Interviewer: The target is an MmcQ/YjbR family DNA-binding protein from Rhodococcus.

Target sequence: MAHPVRFDDDDALLRRVRELALGFPGAAEKVSHGRPQFFTTKTFAVYGATVKGDHHSSRWARSLQFLPDPDEHDALVGDTRFFVPAYWGPAGWLGLDLTVAEPDWDEVRELIDMSYRRTATRRLVAELDARS

Starting minibinder sequence: SMSKEYLDELAYSILDELDKIKDPEFKEEAAKIRDLLLHGDSEKNYKKAEKMFKKLIKKVKKKNQ

All structures and binding outcomes discussed here are computed predictions, not measurements.

Is the binder's L37W variant expected to keep, gain or lose binding?

Designer: It is likely to lose a great deal. Position 37, in helix 2, hydrogen-bonds through its backbone to target H33 with either side chain. But the binder's D8, R34 and D41 lose hydrogen bonds to target H33, Y87 and S32 respectively, although its Y12 gains one to target T50. The bulky indole may unsettle the surrounding interface.

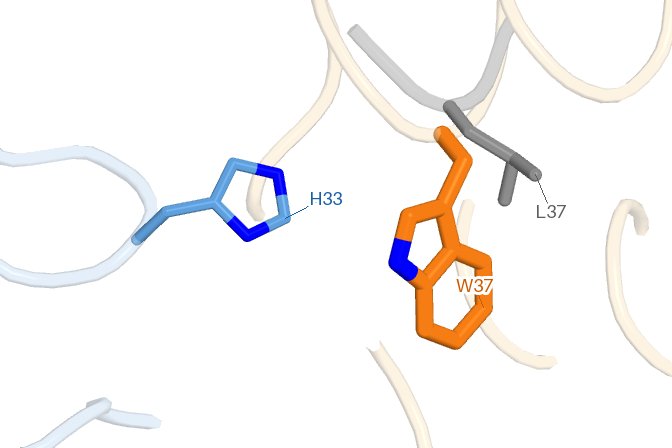
Close-up of L37W beside target H33, with the old side chain gray, the new one orange and target residues blue. Only one of the repeated predictions is pictured each time, with dashes for its possible hydrogen bonds; a bond that most other predictions lack is treated as absent in the text.

Interviewer: How would you categorise Y46K?

Designer: Affinity-reducing, by prediction. The helix 3 tyrosine hydrogen-bonds to target H33, whereas lysine only grazes it. The binder's R34 and D41 also lose their hydrogen bonds. A rigid ring probably positions a polar group better than a flexible chain does.

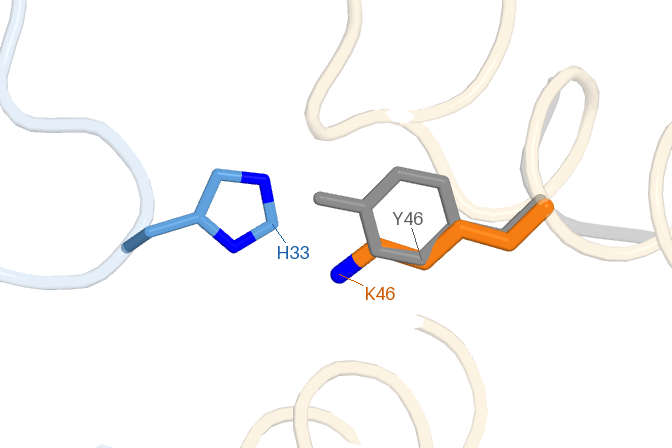
Close-up of Y46K with target H33.

Interviewer: Does L38W affect binding?

Designer: It seems to: predicted binding weakens sharply. In helix 2, leucine rests against target Y87 and W88. Tryptophan meets target V46, W88 and W93 but leaves Y87. Despite new contacts along helix 1, the binder's D8 and R34 lose their hydrogen bonds, and its H39 leaves target W88. I infer that this aromatic patch fits leucine's shape closely.

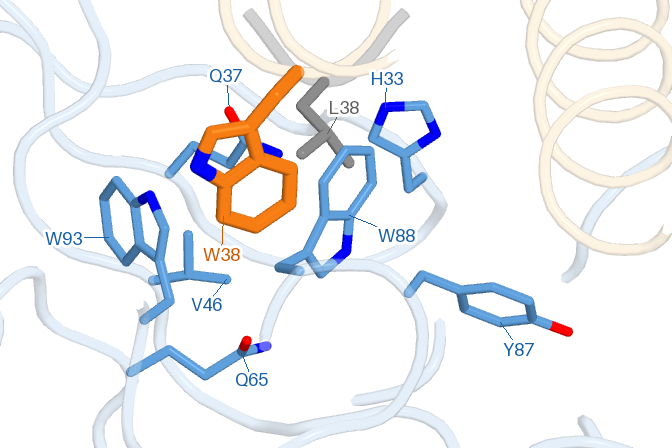
Close-up of L38W with target residues including V46, Y87, W88 and W93.

Interviewer: How does L38M fare against the parent sequence?

Designer: It fares worse in the prediction. Methionine keeps target W88 but, like tryptophan, gives up Y87. Hydrophobicity alone seems insufficient here, and leucine's branched tip may be what lets it touch both rings.

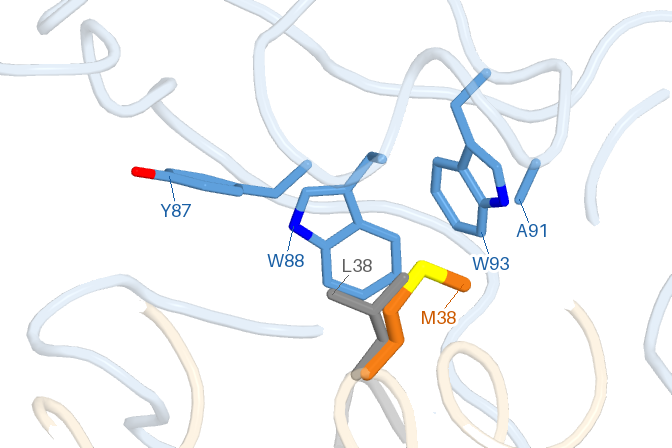
Close-up of L38M with target Y87, W88, A91 and W93.

Interviewer: Is D35S predicted to be an improvement?

Designer: No, roughly equal. This helix 2 aspartate only brushes target K42, and serine makes no lasting contact. The bond from binder D41 to target S32 also goes, so neither interaction looks essential. The parent sequence stays.

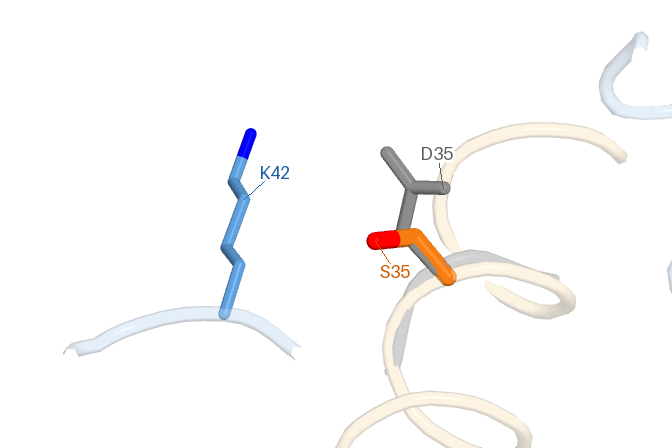
Close-up of D35S with target K42.

Interviewer: Would L37E disrupt binding?

Designer: Yes, predicted binding suffers. The backbone bond to target H33 fades to a faint touch. Binder Y12 gains a bond to target T50, but the binder's D8 and D41 lose theirs, and its H39 leaves target K42. Leucine may hold this region in shape in a way that neither a charge nor a large ring can.

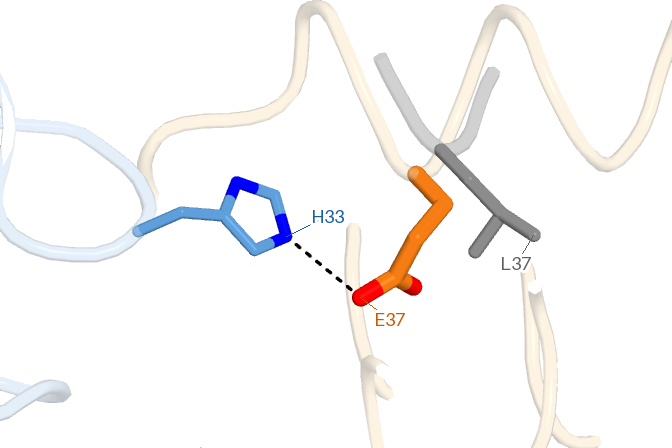
Close-up of L37E with target H33.

Interviewer: Should N45E keep, gain or lose binding?

Designer: It is likely to gain, and it becomes the parent sequence. Neither side chain at this helix 3 position stays in touch with the target, and binder D41 loses its bond to target S32, so the contacts don't explain the gain. Glutamate does generally suit helices better than asparagine.

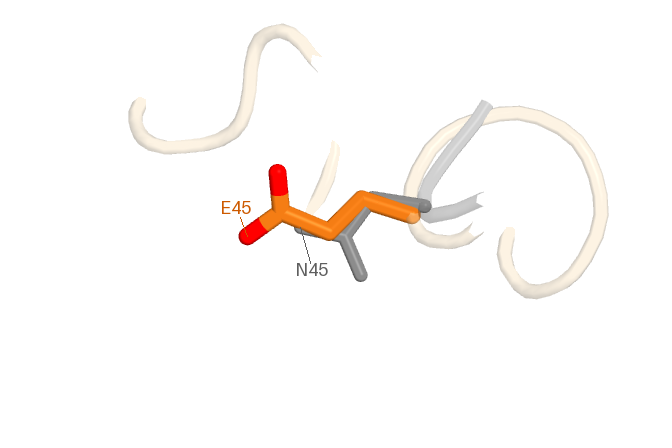
Close-up of N45E, with no target residue near enough to be drawn.

Interviewer: Which category does Y12N fall into?

Designer: It is predicted to reduce affinity. The helix 1 tyrosine lies against target H33, H55 and Y87, while the smaller asparagine reaches only Y87. The binder's D8 and Y46 lose their bonds to target H33, and its R34 loses the one to target Y87. The broad ring probably supports that whole network.

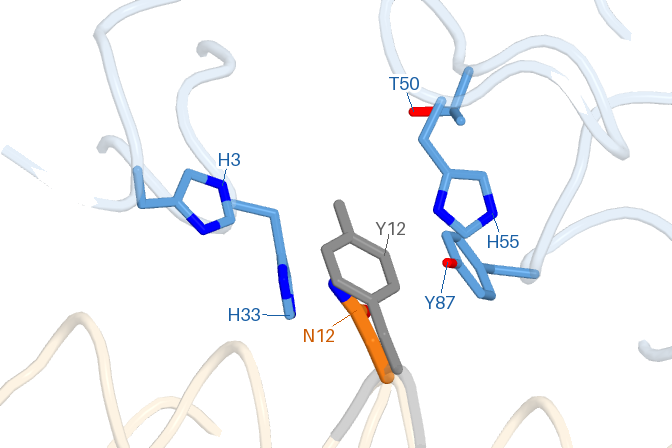
Close-up of Y12N with target residues including H33, H55 and Y87.

Interviewer: Tell me whether H39D affects binding.

Designer: Apparently so: modelled binding weakens. This helix 2 histidine nestles against target K42, T43 and W88. Aspartate preserves its hydrogen bonds to target K30 and the T43 backbone and adds another to T43, but loses the close packing. The ring's surface seems worth more than the added bond.

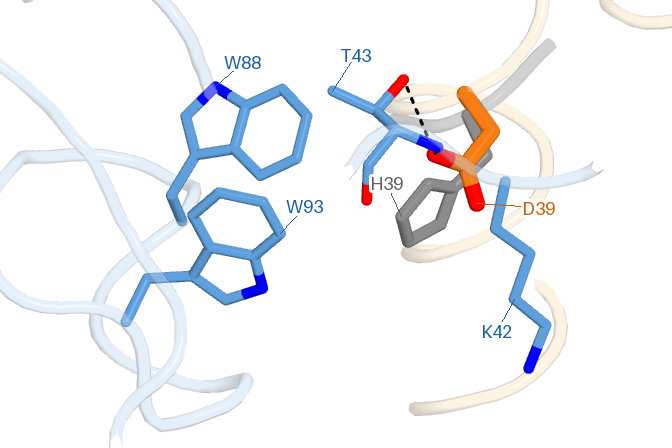
Close-up of H39D with target K42, T43, W88 and W93.

Interviewer: How does K4D compare with the parent sequence?

Designer: It is predicted to fare about equally, so it isn't kept. Lysine, early in helix 1, leans on target H3. Aspartate has no persistent partner, while the backbone of binder G40 gains a hydrogen bond to target S32. Tolerating a charge reversal suggests that position 4 is peripheral.

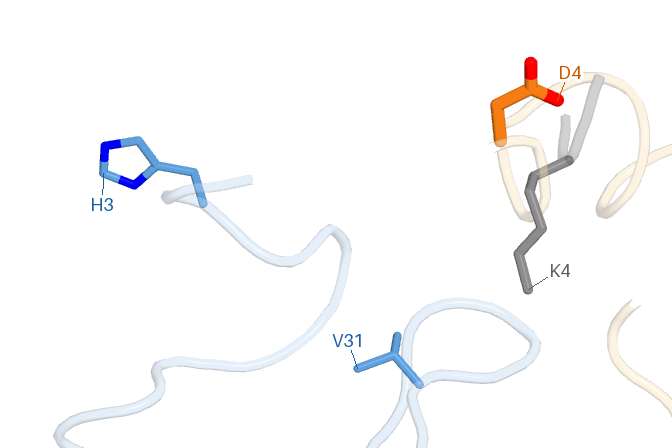
Close-up of K4D with target H3 and V31.

Interviewer: Is Y6E predicted to improve on the parent sequence?

Designer: Yes, an improvement, carried forward alongside N45E. Neither residue at this helix 1 position engages the target, but binder Y46 now settles against target H33. The benefit is presumably indirect, perhaps through a small adjustment in how the helices sit.

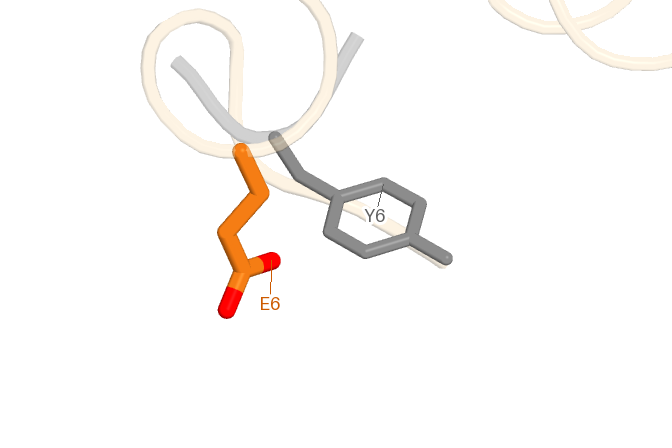
Close-up of Y6E, with no target residue near enough to be drawn.

Interviewer: Would K20E disrupt binding?

Designer: No, predicted binding looks undisturbed. The helix 1 lysine has no regular contact with the target, and glutamate only skims target K52. The opposite charges probably meet too fleetingly to matter, and the mutation is left behind.

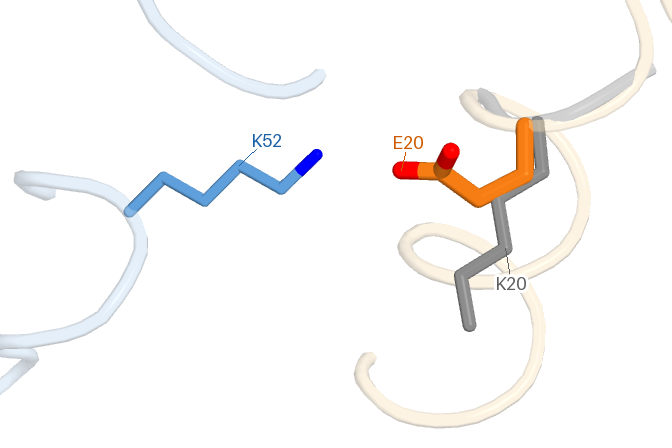
Close-up of K20E with target K52.

Interviewer: Is D41H expected to keep, gain or lose binding?

Designer: Likely to lose it. In the current parent sequence, this loop aspartate forms a salt bridge with target K30. Histidine still touches K30 and hydrogen-bonds to it, but is mostly neutral, which suggests that the negative charge matters.

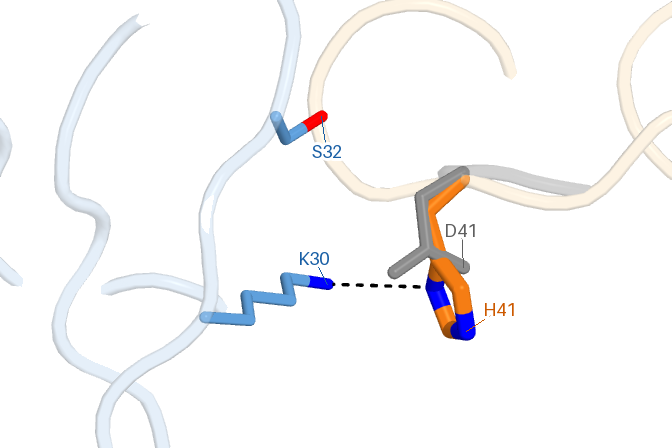
Close-up of D41H with target K30 and S32.

Interviewer: How would you classify L15Y?

Designer: Affinity-neutral, as modelled, and it isn't adopted. Leucine and tyrosine at this helix 1 position both sit against target Y87, though binder D16 loses its hydrogen bond to that residue. There appears to be room for a ring, without any net benefit.

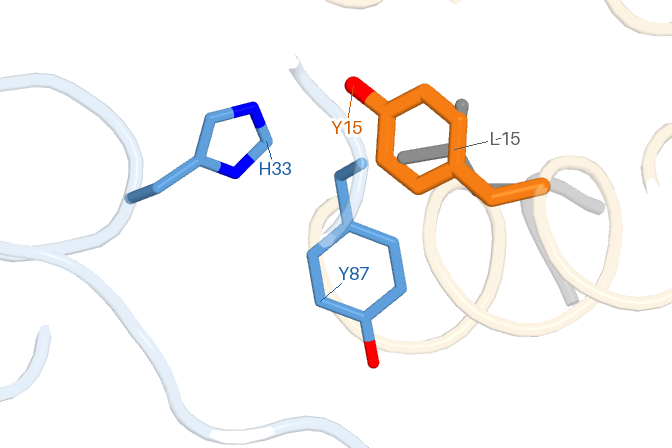
Close-up of L15Y with target H33 and Y87.

Interviewer: Does L37F change how the binder binds?

Designer: It seems to: predicted binding weakens. As with tryptophan, the backbone bond to target H33 survives while binder R34 loses its bond to the backbone of target Y87. Aromatic and acidic replacements alike fall short, which supports a shape-holding role for leucine.

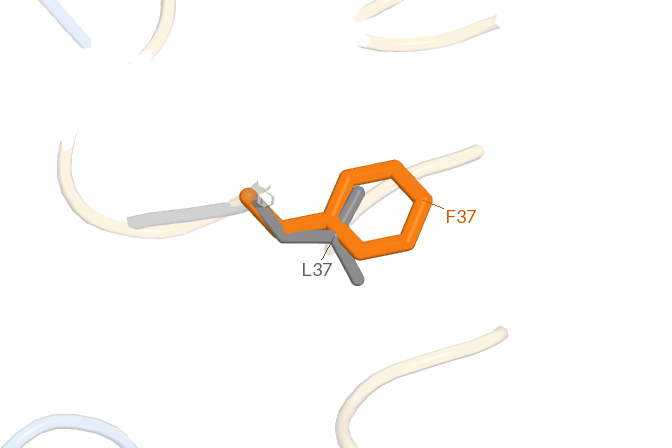
Close-up of L37F, with no target residue near enough to be drawn.

Interviewer: How does L15I fare against the parent sequence?

Designer: Far worse, by prediction. Isoleucine still touches target Y87, but the binder's D16 and R34 both lose their hydrogen bonds to it, with D16 forming a salt bridge to target K52 instead. Unlike leucine and tyrosine, isoleucine branches right beside the backbone, which may disturb the fit around Y87.

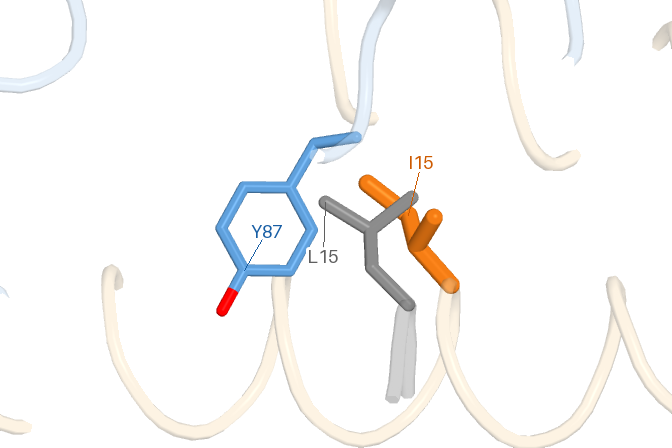
Close-up of L15I with target Y87.

Interviewer: Is D8L predicted to be an improvement?

Designer: No, a large step backward. The helix 1 aspartate hydrogen-bonds to target H33, whereas leucine can only press against target P4 and H33. The binder's Y12 and Y46 lose their packing with H33, and its R34 loses the bond to target Y87. Aspartate probably holds the histidine in place for its other partners.

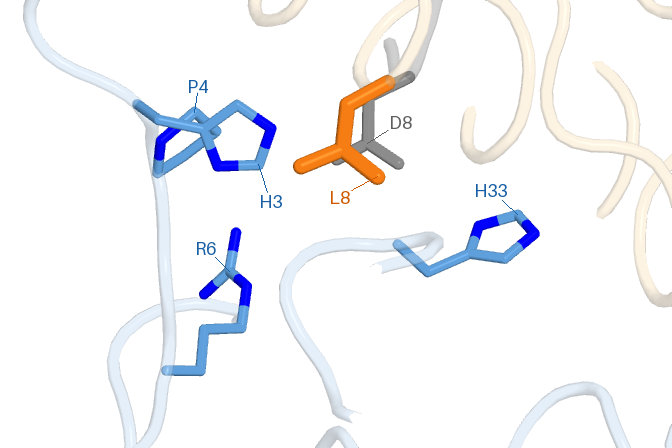
Close-up of D8L with target H3, P4, R6 and H33.

Interviewer: Would L15M disrupt binding?

Designer: No, it enhances predicted binding and joins N45E and Y6E in the parent sequence. Methionine keeps leucine's contact with target Y87, and binder Y12 gains a hydrogen bond to the backbone of target H33. An unbranched, flexible chain may adapt to Y87 more easily than the other side chains tried here.

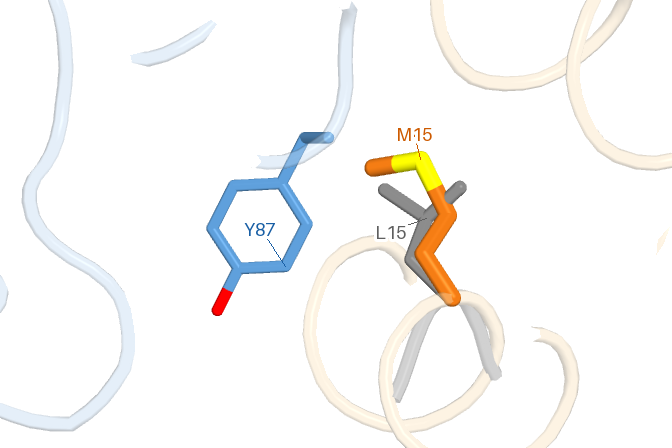
Close-up of L15M with target Y87.

Interviewer: Should E5Q keep, gain or lose binding?

Designer: It is likely to keep it, and the parent sequence stands. The helix 1 glutamate hardly reaches target A2, while glutamine lies against target P4. The binder's K4 and D8 gain contact with target H3, but its Y12 loses the backbone bond to target H33. These changes may offset each other.

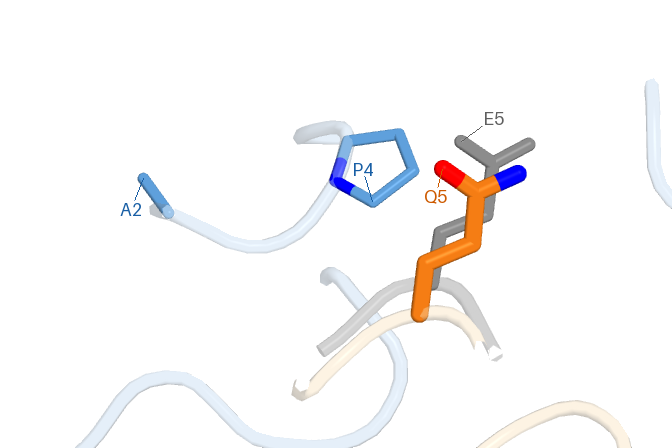
Close-up of E5Q with target A2 and P4.

Interviewer: Which design is best overall?

Designer: Y6E/L15M/N45E, which is predicted to bind far better than the starting design and has a confidently modelled interface.

Its sequence is: SMSKEELDELAYSIMDELDKIKDPEFKEEAAKIRDLLLHGDSEKEYKKAEKMFKKLIKKVKKKNQ

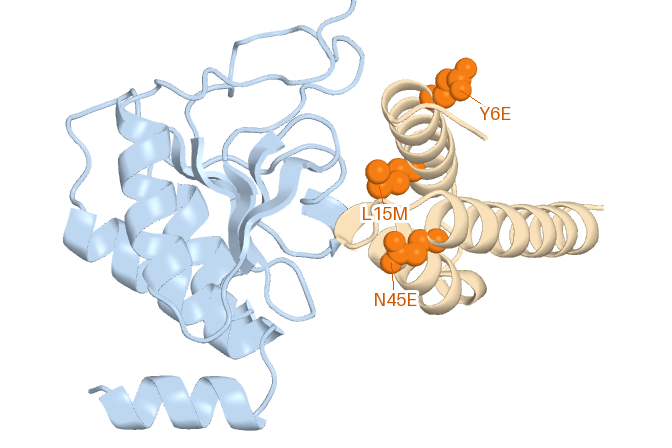
The whole final complex, with the target pale blue, the binder pale orange and the side chains that differ from the start as orange spheres.

Interviewer: What does this target want from a binder?

Designer: The predictions favor a binder built around target H33 and the aromatic pair Y87 and W88. For H33, they favor a hydrogen-bond acceptor at binder position 8, as aspartate provides, and tyrosines at 12 and 46 that combine ring packing with hydrogen bonding. Leucine is preferred at 37, whose backbone also bonds to H33.

Against the aromatic pair, they favor flexible methionine at 15, leucine at 38 and histidine's ring at 39. Binder R34 is never mutated, but every variant that loses its bond to the target's Y87 backbone is predicted to bind worse. Acidic residues suit the target's lysines, with binder D41 meeting K30 and the untested D19 meeting K52. Away from the interface, glutamates are favored at 6 and 45, while 4, 5, 20 and 35 tolerate the changes tried.

The predictions argue against aromatic or acidic residues at 37, tryptophan or methionine at 38, isoleucine at 15 and a hydrophobic residue at 8. They also disfavor giving up the rings at 12, 39 and 46, or the negative charge at 41.